# Antibody variants against a DUF1844 protein

The target is a DUF1844 domain-containing protein. Its site spans helical surfaces around L35, W46, H92 and N103, and a loop carrying A51, I52 and T53.

Target: MKDEKKPSETPETEKGEKPQGEKVREPVKVRELLLLTLANLEGKAWAYLGAITHVETGEMKKDLKEAKLAIDAYAALYELIKNEIGDEEKKHLELVLSNLRLNFVKEKE

Starting antibody Fv: VH: QVQLVQSGAEVKKPGSSVKVSCKASGYKDKYFRFSWVRQAPGQGLEWIGGIDTYNGTTNYNAKFQGRVTITVDKSTTTAYMELSSLRSEDTAVYFCARQPPGMLGLREIVWGQGTTVTVSS VL: DIQMTQSPSSLSASVGDRVTITCKASQSVLFGLAWYQQKPGKAPKFLIYANSSLQSGVPDRFSGSGSGTDFTLTISSLQPEDFATYFCQQSLLNRFTFGQGTKLEIK

This is the structural model for those sequences.
Amino acid sequence: MKDEKKPSETPETEKGEKPQGEKVREPVKVRELLLLTLANLEGKAWAYLGAITHVETGEMKKDLKEAKLAIDAYAALYELIKNEIGDEEKKHLELVLSNLRLNFVKEKE
Amino acid sequence: QVQLVQSGAEVKKPGSSVKVSCKASGYKDKYFRFSWVRQAPGQGLEWIGGIDTYNGTTNYNAKFQGRVTITVDKSTTTAYMELSSLRSEDTAVYFCARQPPGMLGLREIVWGQGTTVTVSS
Amino acid sequence: DIQMTQSPSSLSASVGDRVTITCKASQSVLFGLAWYQQKPGKAPKFLIYANSSLQSGVPDRFSGSGSGTDFTLTISSLQPEDFATYFCQQSLLNRFTFGQGTKLEIK
């Protein structure tokens, strides 16, 4: 967490290119990549459940086999990271999984 | 393209109720969530509550619990927010918003144009 | 409840300046962080969603970064139309919490 201040302003003169001068970024953690993957799997699951359009086509396409694969993959990946995140984050991800599973059952009928 | 059109401005007396509507159109999604947010003059944005269209589940900001009811009419894809026991502090612009059912926020939220509610004697 | 604290609350800048606005959550929030622009009398305009994804039609001078509790909105080179109030928003468990806003004014 860098201070937000220009206050100390690195010795101003160095006109270090603004973006590059502050481009002291840590590598992306695997946990962050897994969270992004979970988010994408949720989106695909909702789309294959017929709840929303697919981002890449803009069209509805229901496919319960693909929906199940996305949900099962989500559940498996969640198990890998659940102890790497806070309680409210866990609660959120678990509620997502529960809602997806409930809707999968509804759509099978 | 997705659009949310809200009902017109309202002038109300203290102690009465207001019901604001928000009609969604131009979408293909079957399920989504409506949320309601307000902004009093010169103030920031304040979340009121929302409703999921796939199961009718509501959740509310505790500040409004007991005075607000959010409903949806799926046949017209219209959400309603009713706020009762109005006070002058409820004077604000009320916005609805529509989002996909995903809880991780990877898809866009669409906002209505806002409805001005004025509570005065 | 998750609280969002924006910094600074107001900022004066000139056209062409690089501006950075920060938002700090009281606890970690997943990919639900959004940024909005609001001009007087208008509805909030969505700029950034999912922490760093740019809304369709938003100029690429806007960028979002951060994860967990610390998030940043950057405008790389201010334009006259960018003077507005900016809000961050989180949506964990479908409960919205907004930062108090940062008013960006012309210097």

Binder residues are marked HC (heavy chain) or LC (light chain) and numbered sequentially along each; unmarked residues are the target's. All structures and outcomes come from computation, not measurement. Each mutant is built on and compared with the incumbent, the best design so far.

## LC L30F + F31G + L92F

What does rearranging hydrophobic bulk in CDR-L1 and CDR-L3 do?

Result: It is predicted to be damaging. LC F30 keeps L35 but leaves E89, H92 and L93; LC G31 gives up packing on L35 and L36; LC F92 trades E88 and H92 for E89. Poorer helix coverage may be responsible.

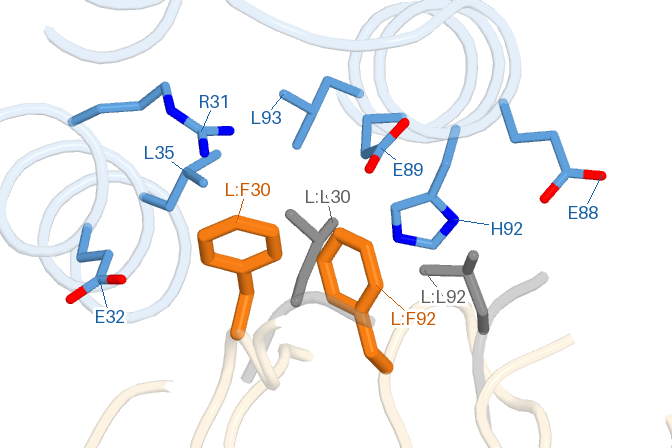
LC L30F + L92F near L35, E89 and H92, with old side chains gray, new ones orange and target residues blue. These views use one predicted model apiece and draw its polar contacts as dashes; the text goes by what most predictions agree on, which may be fewer bonds.

## HC Y54W

Does a larger ring suit CDR-H2?

Result: Tryptophan is predicted to be advantageous and is carried forward. It loses tyrosine's hydrogen bond to N99 and only grazes W46, N103 and K106. HC Y31 gains a hydrogen bond to N103, so the benefit may be indirect.

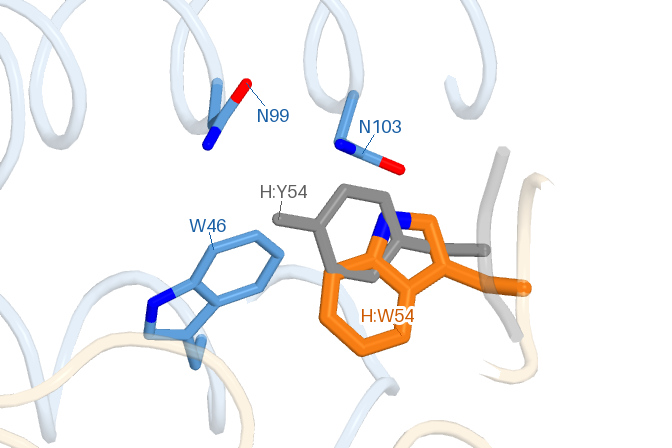
HC Y54W near W46, N99 and N103.

## HC L104T

Can CDR-H3 take a smaller, polar residue here?

Result: Threonine is predicted to be tolerated, and the incumbent stays. Packing against A39 disappears as the binder shifts, suggesting that this contact is dispensable.

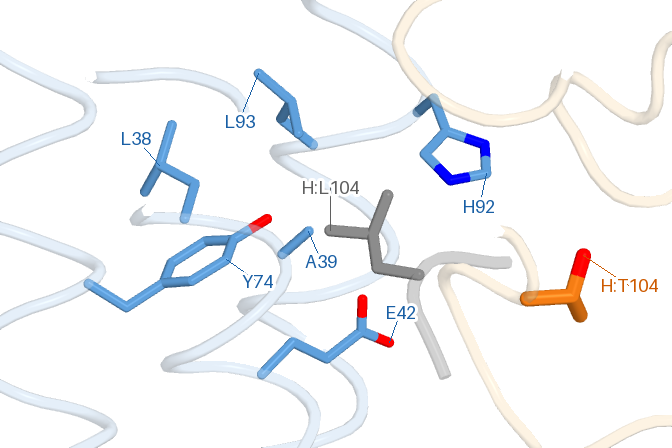
HC L104T near L38, A39 and E42.

## HC R107S + LC S28L + LC L92Q

How do these changes across three loops fare?

Result: They are predicted to be severely harmful. None holds a steady contact. HC R107's hydrogen bonds to T53 vanish, as does LC L92's packing on E88, E89 and H92, probably loosening both ends of the interface.

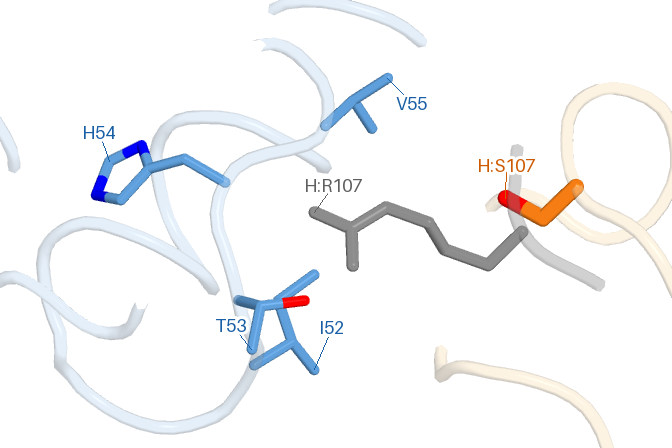
HC R107S near I52, T53 and V55.

## HC D29E + LC F31E + LC S52R

What happens with two glutamates and an arginine?

Result: The set is predicted to be harmless, but is not kept. HC E29 retains I52 and one hydrogen bond to T53. LC E31 still meets L35 but approaches negatively charged E32, perhaps offset by LC S67's new hydrogen bond there. LC R52 makes no lasting contact.

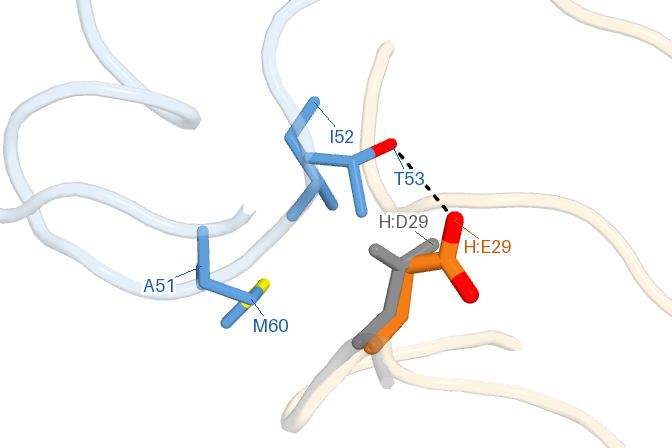
HC D29E near I52 and T53.

## HC D29R + HC R107P + LC L92D

What if both hydrogen-bond partners of T53 change, along with CDR-L3?

Result: This is predicted to be very damaging. The binder cannot be placed reliably, so its contacts are unknown. Charge reversal, proline's rigidity and an acid near E88 and E89 are all possible causes.

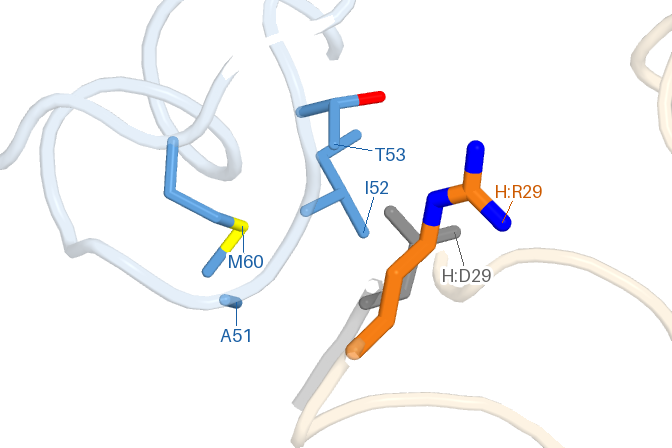
HC D29R, laid onto the earlier pose, near I52 and T53.

## HC D29E + LC L30I + LC L93W

Can two light-chain leucines be reshaped while the CDR-H1 acid lengthens?

Result: The mutant is predicted to be tolerated, without replacing the incumbent. LC I30 moves to E32, while LC W93 covers the vacated L35, E89, H92 and L93, apparently compensating. HC E29 again bonds to T53.

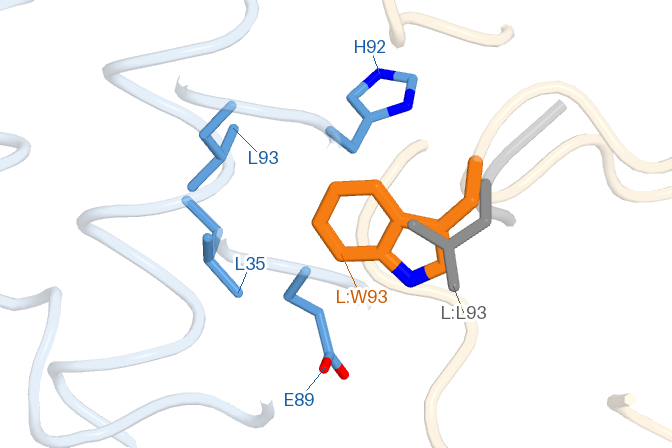
LC L93W near L35, E89, H92 and L93, with the old binder laid onto the new pose.

## HC D29G + HC R107Q + LC L30M

What follows from removing two charges and adding methionine?

Result: The combination is predicted to be harmful. LC M30 preserves leucine's contacts, whereas HC G29 and HC Q107 lose the hydrogen bonds to T53, the likelier cause.

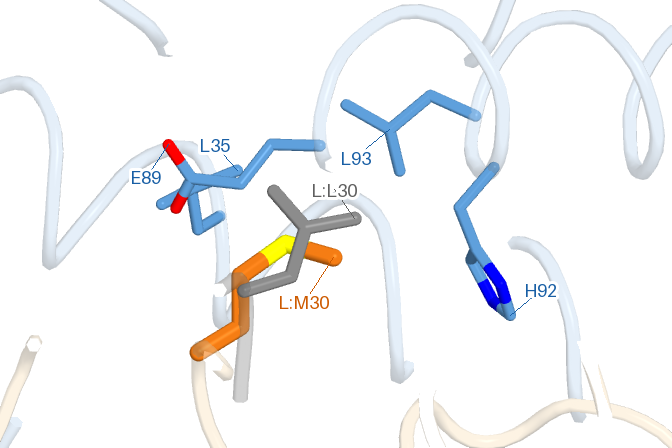
LC L30M near L35, E89, H92 and L93.

## LC S28R

Does arginine suit CDR-L1?

Result: It is predicted to be damaging. Serine only brushes E89; arginine sits near the target's positive R31. Repulsion may drive the accompanying shift, which takes LC L30 off H92 and L93.

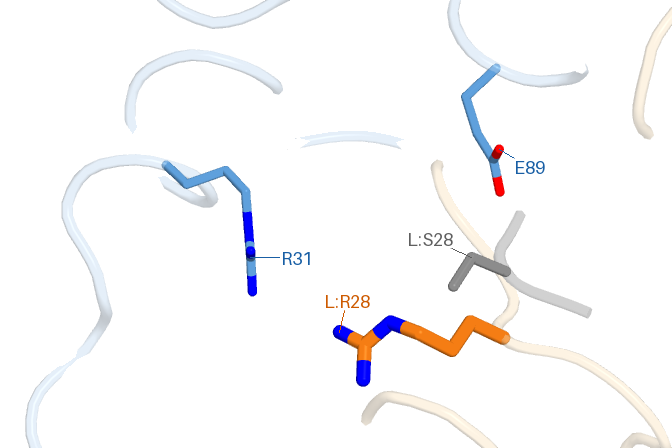
LC S28R near R31 and E89.

## HC L106N + LC L93Y

Can hydrogen-bonding residues replace leucines in CDR-H3 and CDR-L3?

Result: The pair is predicted to be harmful. HC N106 bonds to the backbone of A39, and LC Y93 to that of E88. Lost packing on N40 and K91, and between LC L30 and H92, may outweigh these gains.

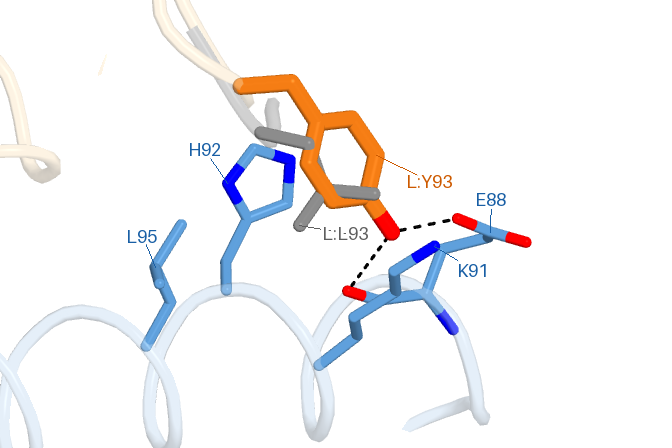
LC L93Y near E88, K91 and H92.

## HC P101D + LC S52I

How do aspartate in CDR-H3 and isoleucine in CDR-L2 fare?

Result: They are predicted to be severely damaging. HC P101 rests against W46 and I52, whereas aspartate only skims E42 and W46. LC position 52 has no steady contact either way, so charge in a hydrophobic spot is the likelier problem.

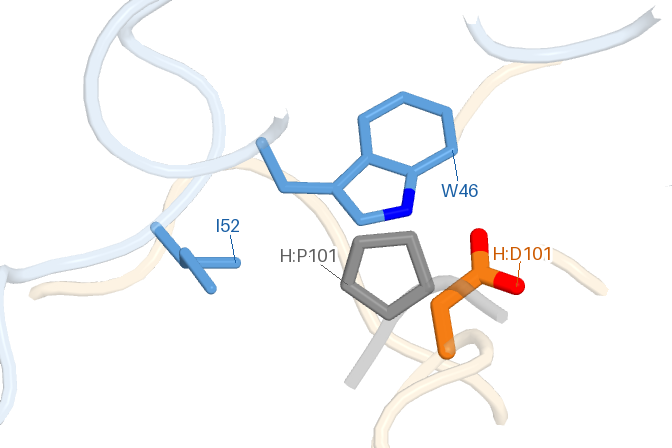
HC P101D near W46 and I52.

## HC L104F + HC G105E + LC S28N

What do larger residues in CDR-H3 and CDR-L1 bring?

Result: Together they are predicted to be harmful. HC F104 keeps A39, HC E105 finds no partner, and LC N28 meets E89. Apart from HC Y31 losing its bond to N103, the contacts explain little.

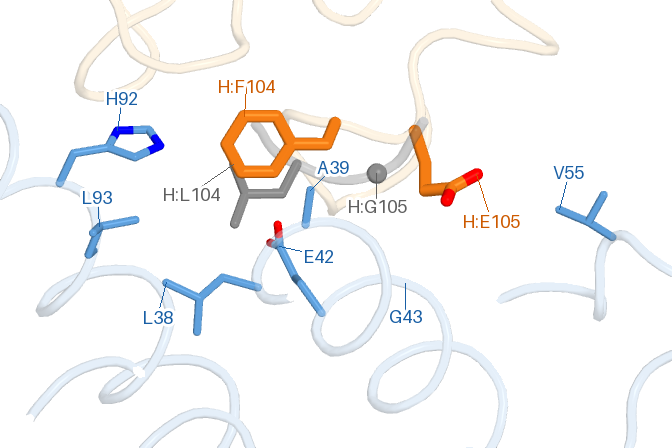
HC L104F + G105E near A39, E42 and G43.

## HC D29F + Y31V

Can CDR-H1 become more hydrophobic?

Result: These changes are predicted to be very harmful. Both residues still pack against the target, but hydrogen bonds to A51, T53, N103 and E107 disappear, along with HC K28's salt bridge to E59. Packing alone seems insufficient here.

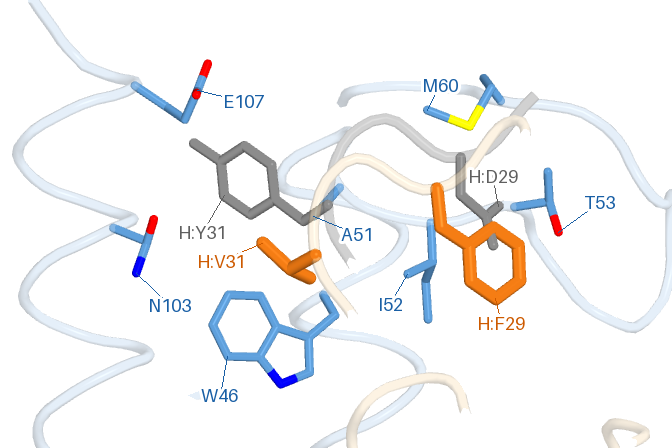
HC D29F + Y31V near W46, A51, T53 and N103.

## HC L106N + HC R107N + LC F96W

What do neighbouring CDR-H3 asparagines and a CDR-L3 tryptophan do?

Result: The trio is predicted to be helpful and joins the incumbent. HC N106 leaves A39 and N40 to take over arginine's hydrogen bond to the T53 backbone. HC N107 grazes that loop, LC W96 makes no stable contact, and HC W54 gains a backbone bond to K106. No single change can be credited.

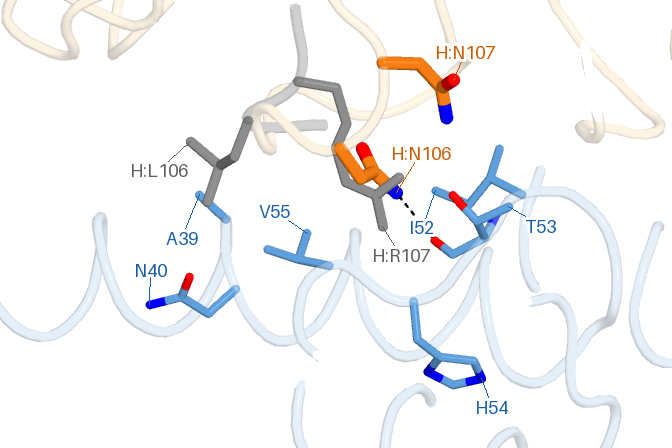
HC L106N + R107N near A39, I52, T53 and V55.

## HC D29F + N106G

What if the current partners of the T53 backbone are replaced?

Result: The mutant is predicted to be damaging. Neither new residue engages the target, and HC K28 loses T53, G58 and E59. The polar hold on this loop again appears important.

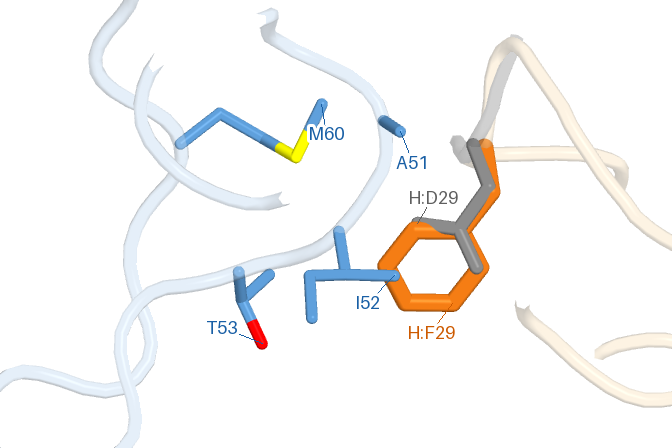
HC D29F near I52 and T53, with the old binder laid onto the new pose.

## HC Q99Y + LC S52P

Do noncontacting positions in CDR-H3 and CDR-L2 matter?

Result: The pair is predicted to be advantageous and is carried forward. Neither residue steadily touches the target, yet HC D29 regains a hydrogen bond to T53 and HC Y31 recovers W46 and N103, while some other contacts lapse. Altered loop shape is a possible explanation.

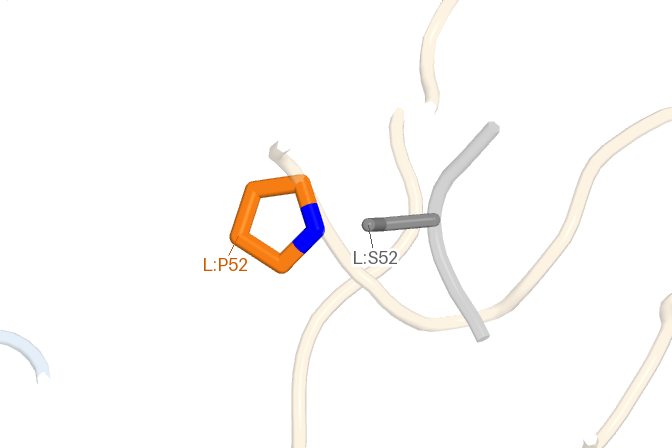
LC S52P, with the old binder laid onto the new pose and no target residue close enough to draw.

## HC D29V + HC G102M + LC L93Y

How do valine, methionine and tyrosine fare across three loops?

Result: They are predicted to be highly damaging. HC M102 adds packing on G43 and I52, and LC Y93 trades K91 for E89 and loses its backbone bond to H92. HC V29 cannot keep aspartate's bonds to T53, and HC K28 loses E59. The polar losses probably dominate.

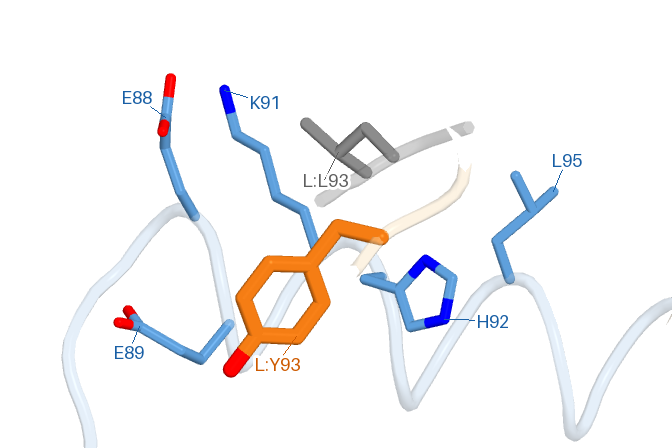
LC L93Y near E89, K91 and H92.

## LC L30E + F31H

Can CDR-L1's hydrophobic pair turn polar?

Result: Doing so is predicted to be severely harmful. LC E30 abandons L35, E89, H92 and L93, while LC H31 leaves L35 and A39 and merely brushes L36. Glutamate probably fits poorly on a leucine-rich patch bordered by acids.

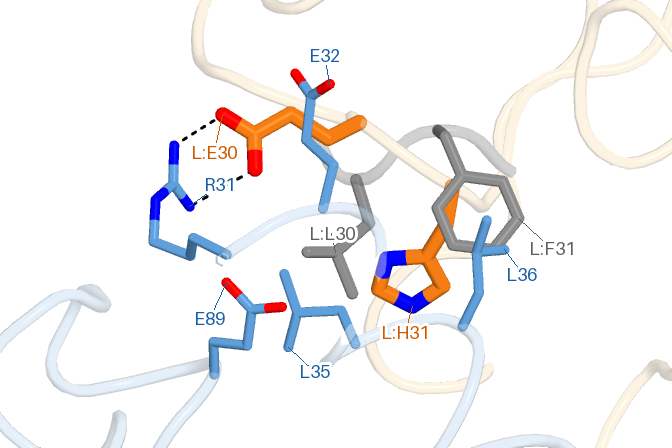
LC L30E + F31H near L35, L36 and E89, with the old binder laid onto the new pose.

## HC Y54W + Q99Y + L106N + R107N with LC S52P + F96W

The best design carries these six changes and is predicted to bind far better than the start, with a confidently modelled interface.

Final sequence: VH: QVQLVQSGAEVKKPGSSVKVSCKASGYKDKYFRFSWVRQAPGQGLEWIGGIDTWNGTTNYNAKFQGRVTITVDKSTTTAYMELSSLRSEDTAVYFCARYPPGMLGNNEIVWGQGTTVTVSS VL: DIQMTQSPSSLSASVGDRVTITCKASQSVLFGLAWYQQKPGKAPKFLIYANPSLQSGVPDRFSGSGSGTDFTLTISSLQPEDFATYFCQQSLLNRWTFGQGTKLEIK

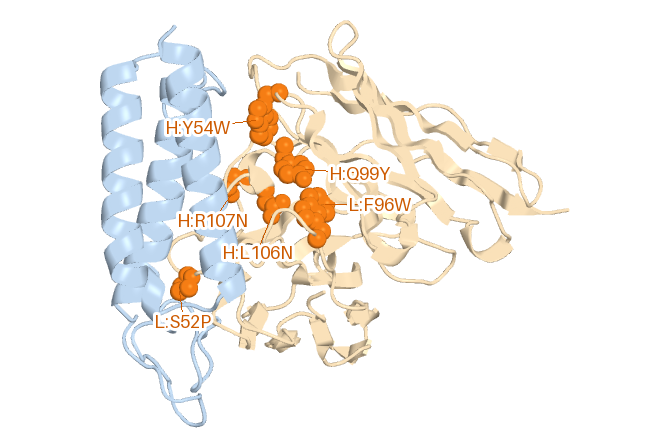
The final complex, with the target pale blue, the binder pale orange and side chains that differ from the start as orange spheres.

## What this target wants

At the target's loop, the predictions favor polar partners: an acid at HC 29 for T53, lysine at HC 28 for E59, and backbone hydrogen bonds from HC K30 and HC Y31 to A51. Around W46 and I52 they favor the rings of HC Y31, HC W54 and HC P101. Asparagines at HC 106 and 107 with LC W96 are supported only as a group, as is HC Y99 with LC P52.

On the helices, they favor hydrophobic cover of L35, H92 and L93, supplied by LC L30 and its neighbours LC F31, LC L92 and LC L93. LC W93 can apparently take over that patch, and HC 104 accepts threonine.

They disfavor arginine at LC 28. Judging from combined changes, they also argue against acids at HC 101 or LC 30, nonacidic residues at HC 29, and removing HC R107 without another CDR-H3 partner for T53.